The starting design is a nanobody of 112 residues, set against a CBS domain-containing protein from a Nitrospinota bacterium. The target sequence may be just one domain of that protein.

Target: MSDFKTLLAVGDLVTQNVVQISGNETIKAGVKKMSEQNVSSLLVVDGNGHLTGIVTERDVVYRCVAVDVDANTTSISQIMTGNPVSIAADESIFEARNTMMAKKLNHLIVVKDNKPIGVLTSQAVLGS

Starting nanobody: EVQLVESGGGLVQAGGSLRLSCVASGIDISNDFLAWYRQPPGNERDWVATIHLGSTKYADSVKGRFTVSRDNAKNTLYLQMNSLEPEDTATYYCWDDDNYIWGQGTLVTVSS

Predicted structure:
Amino acid sequence: MSDFKTLLAVGDLVTQNVVQISGNETIKAGVKKMSEQNVSSLLVVDGNGHLTGIVTERDVVYRCVAVDVDANTTSISQIMTGNPVSIAADESIFEARNTMMAKKLNHLIVVKDNKPIGVLTSQAVLGS
Amino acid sequence: EVQLVESGGGLVQAGGSLRLSCVASGIDISNDFLAWYRQPPGNERDWVATIHLGSTKYADSVKGRFTVSRDNAKNTLYLQMNSLEPEDTATYYCWDDDNYIWGQGTLVTVSS
């Protein structure tokens, strides 16, 4: 029935287009990767592929451009959000929305078995 | 009921010093991307300094004179302003980029 579809899990709405970058890369390299991959955020990882943060288009505007930081020489790790809020892939869409609203987040990292599998945007959960 | 409240502004002679405080309530700012901005009379709001974890950055106009710092136990952001000049006259605002919150501002007037 239609009520059954309103209980979709977070993992069902993730695009699986996980775009990652090392925190040591420059902000310029990050912006180019966002543009080339047509994504609004990047998962920031260390040399072992472990999640260290998230960086968004908004972070580039507010933490780089607005504060006169040189994107060609400054690393992604200097503008990223460290220890970002995540949600398990098997959680409900309602829990994801509640988390985004409570913490005022436009992006939420989706994890499975403690590894990042994608990013959920507020636009994705509003389209119910 | 999240807010940032600046204090420590006032009138000071050129060459003097002031320390501004920005106290956060309703949130823990210890890991946030925090900044000071200032708005000179009749002008736009300009960036002054940022602090994020252990990293600080400064506008060229204040380098060597201003120091941004944080006291996590007091949930407070500071701006130490030394060697003040008349062009530093402005309303100073703190900004929390993680929570999208401005303070109400504190006025600093530097007289010659």

Residues are numbered sequentially along each chain, not by an antibody scheme. All structures and effects on binding described here come from computation, not experiment.

The nanobody's CDR3 loop faces a charged helix on the target. Its Asp97 forms salt bridges with the target's Arg58 and Arg63, while lying near the like-charged Asp59. The binder's Asp98 also pairs with Arg63, and its Tyr100 rests against Arg58. Elsewhere on the binder, Phe33 in CDR1 leans on Arg63, framework Trp47 covers the target's Val67, and Lys57 in CDR2 lies against the target's Val69 and hydrogen-bonds to its Gln78. Each trial makes substitutions in the running best, initially this design, and is compared with it.

What happens if the binder's His52 goes to Ala and its Tyr100 to Asn? The pair is predicted to be harmful. His52, in CDR2, only grazed the target's Gln78 and Met80, while Tyr100 lay against Arg58. The variant has no reliable placement on the target. Both side chains shrink, so lost surface is a possible cause, but neither can be singled out.

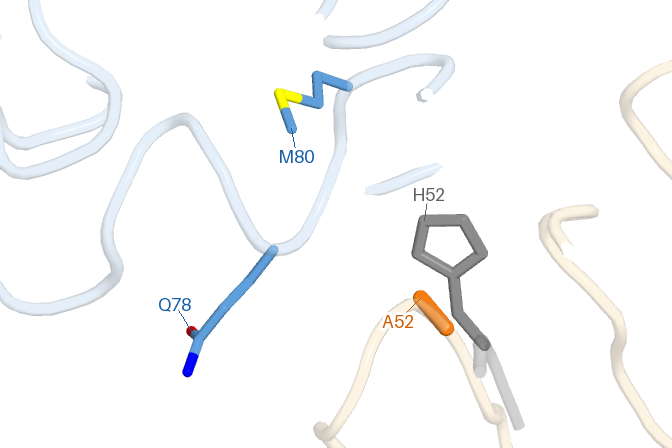
His52 to Ala beside the target's Gln78 and Met80, with the old side chain gray, the new one orange and target residues blue. The close-ups each come from a single predicted structure, whose polar contacts are dashed; a bond that most other predictions lack is treated as absent in the text.

How does the binder fare with His52 to Arg and Ser55 to Phe, both in CDR2? This combination is computed to be favorable and becomes the running best. Arg52 hydrogen-bonds to the backbone of the target's Ser77 and Met80, as suits a long side chain tipped with donors. Where Ser55 only brushed Gln78, Phe55 lays a ring against the target's Val69, Thr74 and Gln78. The binder's Phe33 also reaches the target's Ile79. Both substitutions turn marginal contacts into substantial ones, though their shares of the gain are unknown.

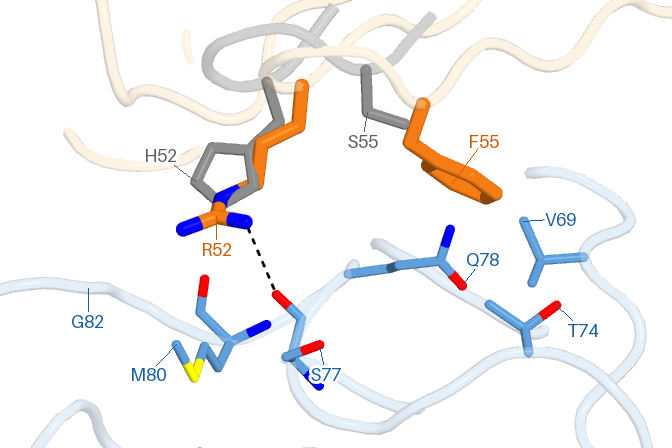
His52 to Arg and Ser55 to Phe, with the target's Val69, Thr74, Ser77, Gln78 and Met80.

What about the binder's Phe55 to Tyr, together with Asp98 to Ser? The result is predicted to be very harmful. Tyrosine adds a hydroxyl to the ring that sat on Val69, Thr74 and Gln78, and serine removes a charge that paired with Arg63. With no dependable model of the complex, the contacts cannot show which matters.

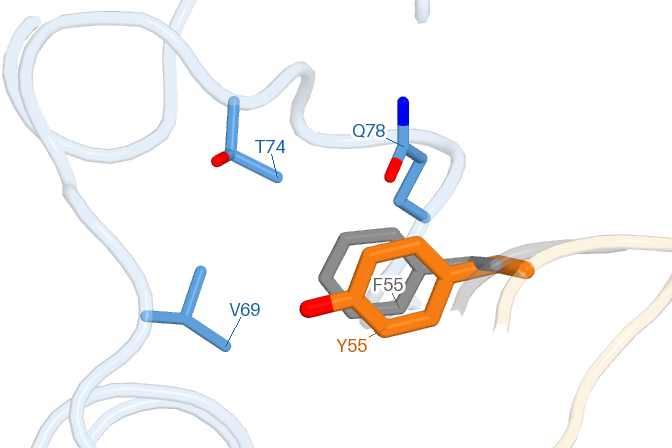
Phe55 to Tyr near the target's Val69, Thr74 and Gln78.

What follows from Phe33 to Leu and Arg52 to Lys in the binder? These are computed to be strongly unfavorable. Phe33 had touched Arg63 and Ile79, and Arg52 had bonded to the target's backbone, but the variant finds no clear position. Leucine keeps hydrophobicity and lysine keeps charge, so the flat ring, the branched hydrogen-bonding tip of arginine, or both may count for more than those general properties.

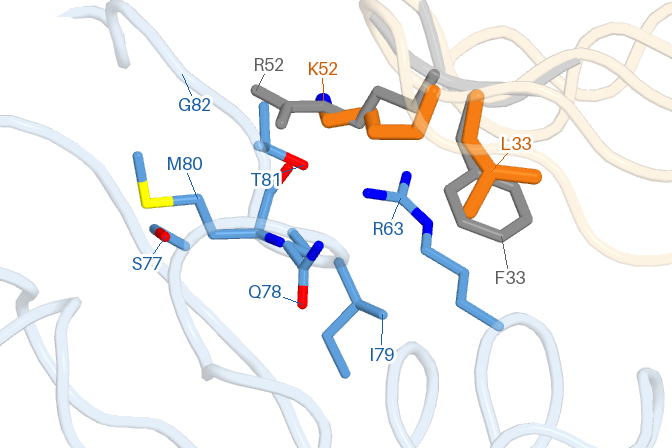
Phe33 to Leu and Arg52 to Lys, laid onto the earlier design's pose, with the target's Arg63, Ser77, Ile79 and Met80.

And if the binder's Arg52 goes to Val and its Tyr100 to Trp? Binding is predicted to suffer, with a very harmful effect overall. Valine's side chain cannot hydrogen-bond to Ser77 or Met80, and tryptophan brings a larger ring to the spot beside Arg58. No trustworthy arrangement emerges to separate these effects.

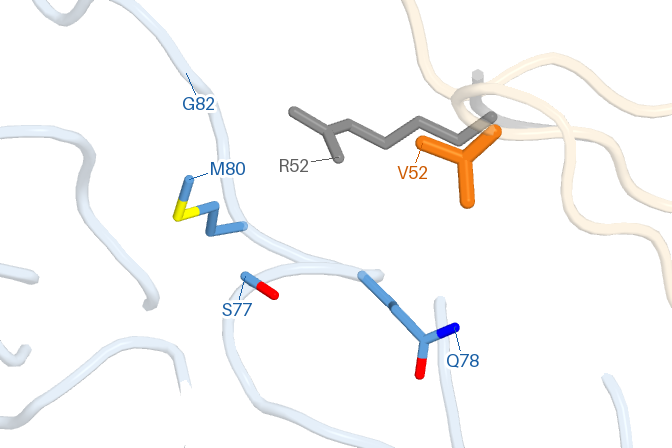
Arg52 to Val, laid onto the earlier design's pose, near the target's Ser77, Gln78 and Met80.

What does the binder's Lys57 to Asn do alone? It is predicted to be helpful, and it is carried forward. In the running best, this CDR2 lysine simply lay against Val69. Asparagine keeps that contact and adds a hydrogen bond to the backbone of Val67, while the binder's Thr50 settles against the same valine. A short amide seems well matched to a backbone this close.

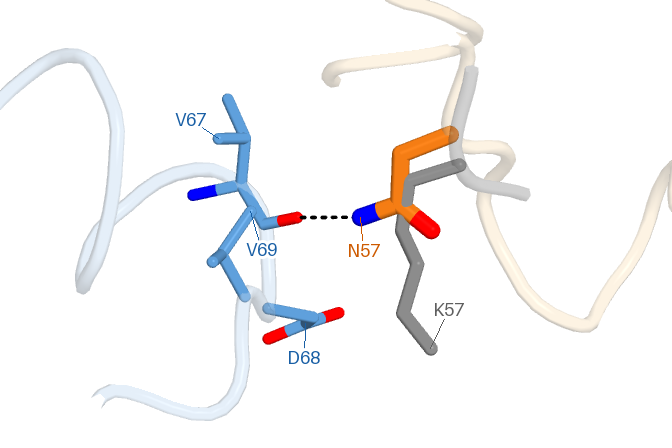
Lys57 to Asn beside the target's Val67, Asp68 and Val69.

How does Asp98 to Gly, in the binder's CDR3, turn out? The substitution is predicted to be harmless but brings no gain, so Asp98 stays. The salt bridge with Arg63 dwindles to a faint touch. Meanwhile the binder's Phe33 meets Val67 and its Asn57 bonds to the backbone of the target's Asp68. These contacts may compensate, or Asp97 may be partner enough for Arg63.

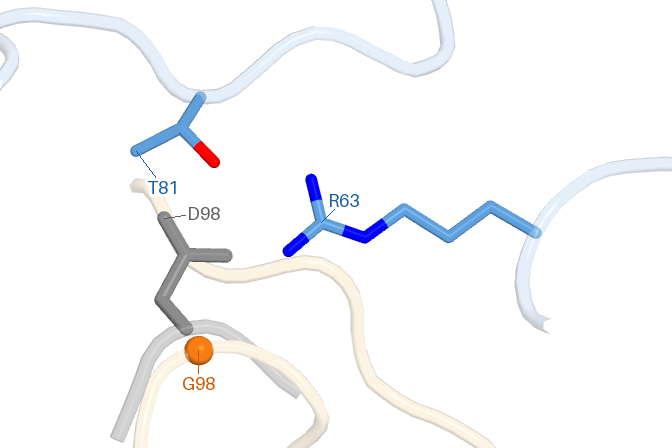
Asp98 to Gly, with the target's Arg63 and Thr81.

What comes of the binder's Phe33 to Trp and Thr50 to Ile? Together they are computed to be favorable, giving a new running best. Trp33 keeps the contact with Arg63 and lies on Val67, where Phe33 had touched Ile79. Ile50, in CDR2, meets Val67 as threonine did, but with a wholly nonpolar side chain, and Asn57 gains a bond to the backbone of Asp68. Fuller hydrophobic cover of Val67 is a plausible reason, though neither substitution is tested alone.

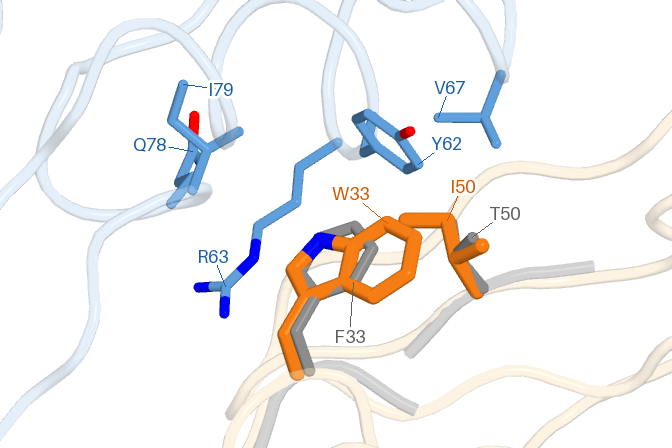
Phe33 to Trp and Thr50 to Ile, with the target's Arg63, Val67 and Ile79.

Does Asn31 to Lys, in the binder's CDR1, make a difference? It is computed to be about neutral and is not kept. Both residues merely skim the target's Asn83, which suggests a position at the rim of the interface. The binder's Tyr100 picks up a contact with the target's Lys104, to no evident benefit.

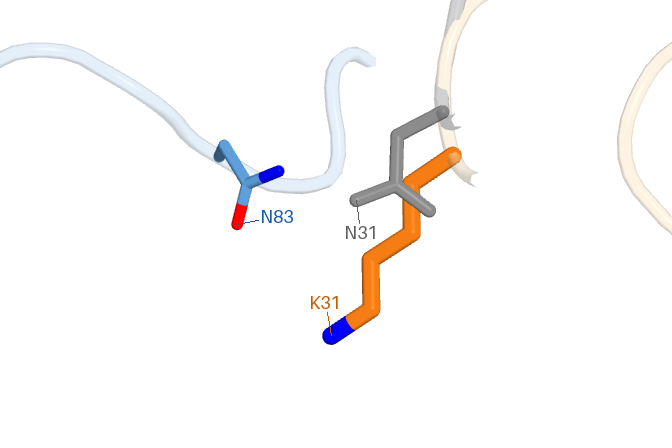
Asn31 to Lys near the target's Asn83.

What if the binder's Arg52 goes to Phe and its Asp97 to Glu? This pair is predicted to be very harmful. Arg52 had bonded to the backbone of Ser77 and Met80 and rested on Met80, whereas Phe52 just lies against Gln78. Glu97 keeps the salt bridge with Arg58 and is no longer close to Asp59, but it touches Arg63 without pairing with it. A new hydrogen bond from Tyr100 to Arg58 apparently cannot offset the polar contacts lost at both positions.

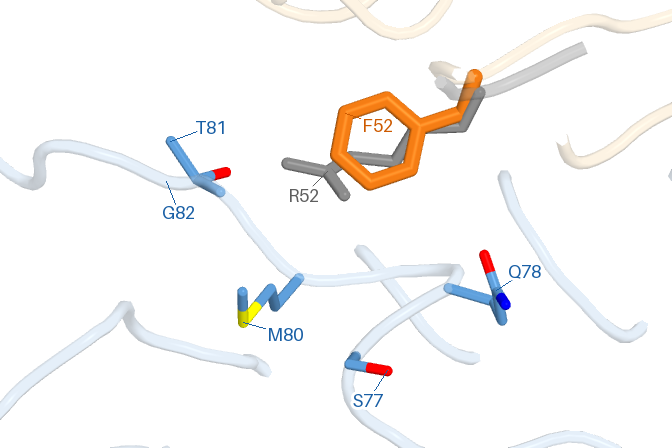
Arg52 to Phe, with the target's Ser77, Gln78 and Met80.

Where do Ile50 to Met and Asp97 to Trp leave the binder? The outcome is computed to be highly unfavorable. Methionine puts a flexible chain where branched isoleucine met Val67, and tryptophan puts a bulky neutral ring where an acid joined Arg58 and Arg63. Losing those salt bridges is a reasonable suspect, but the modelled complex is too uncertain to confirm it.

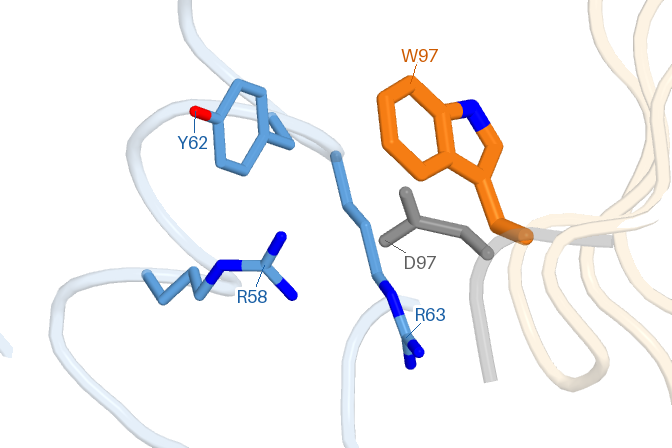
Asp97 to Trp, with the target's Arg58, Tyr62 and Arg63.

How do the binder's Trp33 to Met and Arg52 to Tyr compare with the running best? They are predicted to be severely harmful. The ring over Arg63 and Val67 is gone, as is the arginine that held the target's backbone. Methionine offers less flat surface and tyrosine fewer donors, but without a credible docked structure either could be responsible.

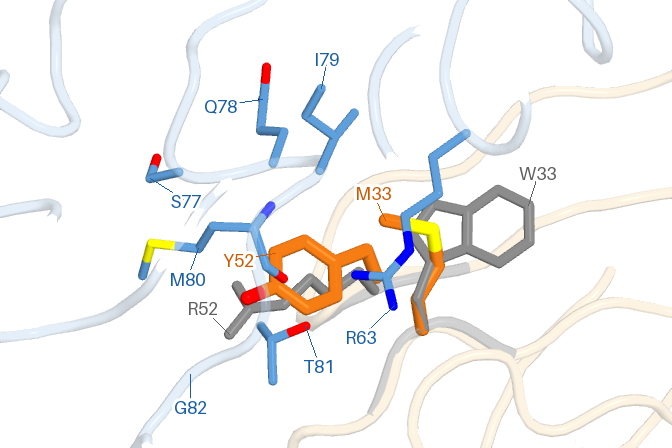
Arg52 to Tyr and Trp33 to Met, laid onto the earlier design's pose, with the target's Arg63, Ser77, Ile79 and Met80.

What is the effect of Trp33 to Gln with Asn57 to Arg in the binder? The computed effect is strongly unfavorable. Glutamine offers a polar amide where tryptophan covered Arg63 and Val67. Arginine is much longer than the asparagine that bonded to the backbone of Val67 and Asp68. Both changes may disturb the fit around Val67, although the variant's placement is too doubtful to tell.

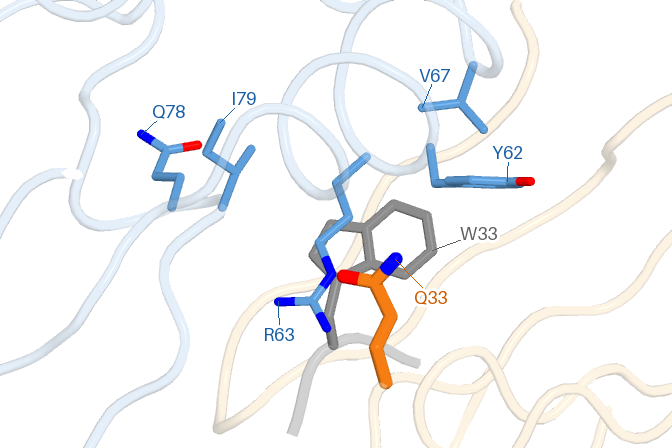
Trp33 to Gln, with the target's Arg63, Val67 and Ile79.

What about two substitutions in the binder's CDR1, Asn31 to Gln and Trp33 to Lys? The combination is predicted to be very harmful. Gln31 gives up the slight touch on Asn83. Lys33 leaves Val67, lies against Arg63 and Ile79, and bonds to the backbone of Met80, but it sets its positive charge near that of Arg63. The binder shifts, and its Arg52 loses hold of Ser77 and Met80. Charge repulsion may contribute to that displacement.

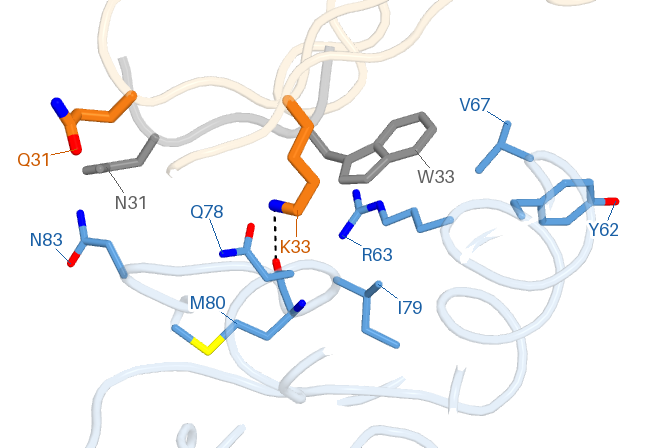
Trp33 to Lys and Asn31 to Gln, with the target's Arg63, Val67, Ile79, Met80 and Asn83.

What happens in the binder's CDR3 with Asp97 to Trp and Tyr100 to Trp? These are computed to be markedly unfavorable. Trp97 lies against the target's Tyr62 and Arg63, and Trp100 extends from Arg58 to Tyr62 and Lys104. However, the salt bridges of Asp97 disappear, and Arg52 no longer rests on Met80. Extra aromatic surface seems a poor exchange for charge pairing here.

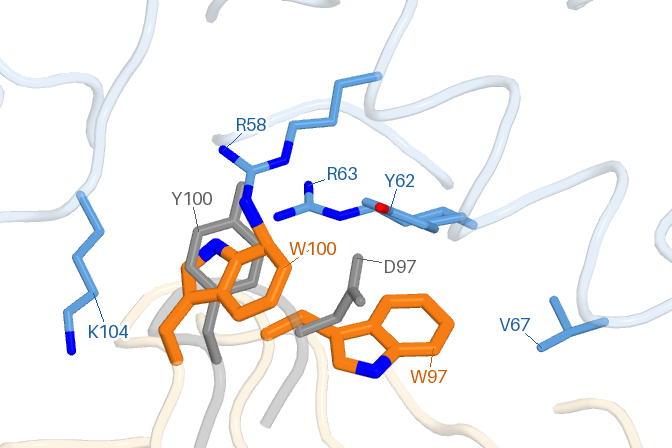
Asp97 to Trp and Tyr100 to Trp, with the target's Arg58, Tyr62, Arg63 and Lys104.

How does the binder's Trp33 to Lys behave by itself? It is predicted to be very harmful. The tryptophan had covered Arg63 and Val67, and with lysine no convincing complex forms. This substitution is therefore enough for a large loss without any change at position 31, probably because it both removes the ring and brings a positive charge toward Arg63.

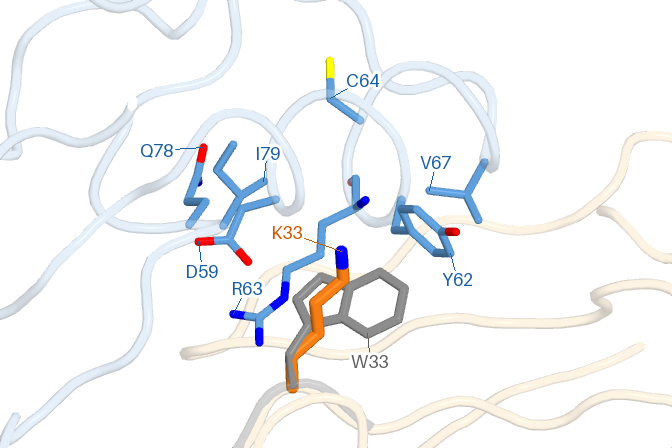
Trp33 to Lys, laid onto the earlier design's pose, with the target's Arg63, Val67 and Ile79.

And the binder's Arg52 to Gly, with nothing else changed? The substitution is computed to be unfavorable. Glycine makes no lasting contact, so the bonds to Ser77 and Met80 vanish, and Asp97 no longer nestles against Arg63. Arg52 thus appears to contribute in its own right, though this loss is milder than those of the paired trials that replaced it.

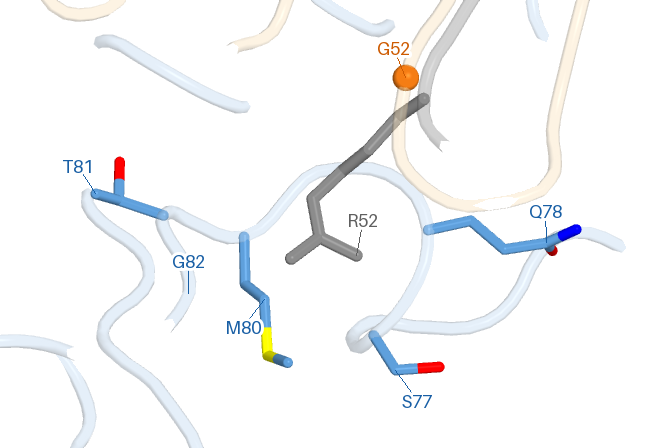
Arg52 to Gly near the target's Ser77, Gln78 and Met80.

The best design overall carries Phe33 to Trp, Thr50 to Ile, His52 to Arg, Ser55 to Phe and Lys57 to Asn. It is predicted to bind far better than the start, and its interface is modelled with confidence.

Final nanobody: EVQLVESGGGLVQAGGSLRLSCVASGIDISNDWLAWYRQPPGNERDWVAIIRLGFTNYADSVKGRFTVSRDNAKNTLYLQMNSLEPEDTATYYCWDDDNYIWGQGTLVTVSS

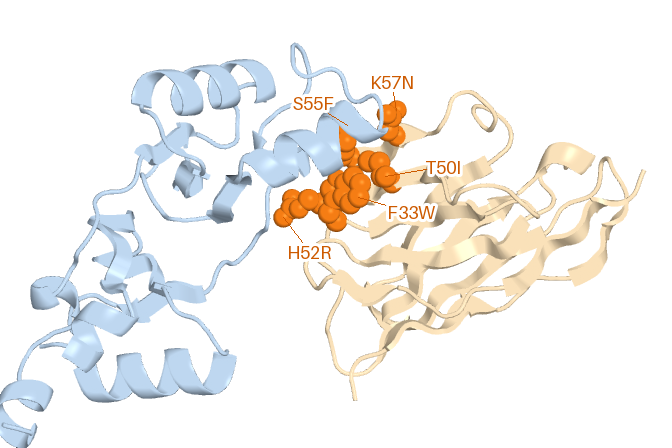
The whole final complex, with the target pale blue, the binder pale orange and the side chains that differ from the start as orange spheres.

The predictions favor a binder that combines hydrophobic cover, backbone hydrogen bonds and charge pairing. Around the target's Val67, they favor an aromatic ring at binder position 33 that also lies on Arg63, with Trp47 and Ile50 alongside, and Phe55 on the nearby Val69, Thr74 and Gln78. For the target's backbone, they favor Arg52 reaching Ser77 and Met80 and the shorter Asn57 meeting Val67 and Asp68. Opposite the target's Arg58 and Arg63, they favor Asp97, with Tyr100 resting on Arg58. Positions 31 and 98 look more forgiving, each tolerating a single substitution.

The clearest things to avoid are lysine at position 33 and removal of the arginine side chain at 52. Other nonaromatic residues at 33, other replacements for Arg52, glutamate or tryptophan at 97, tyrosine at 55, methionine at 50, arginine at 57 and replacements for Tyr100 are also disfavored, but only as members of pairs, so their individual costs remain uncertain.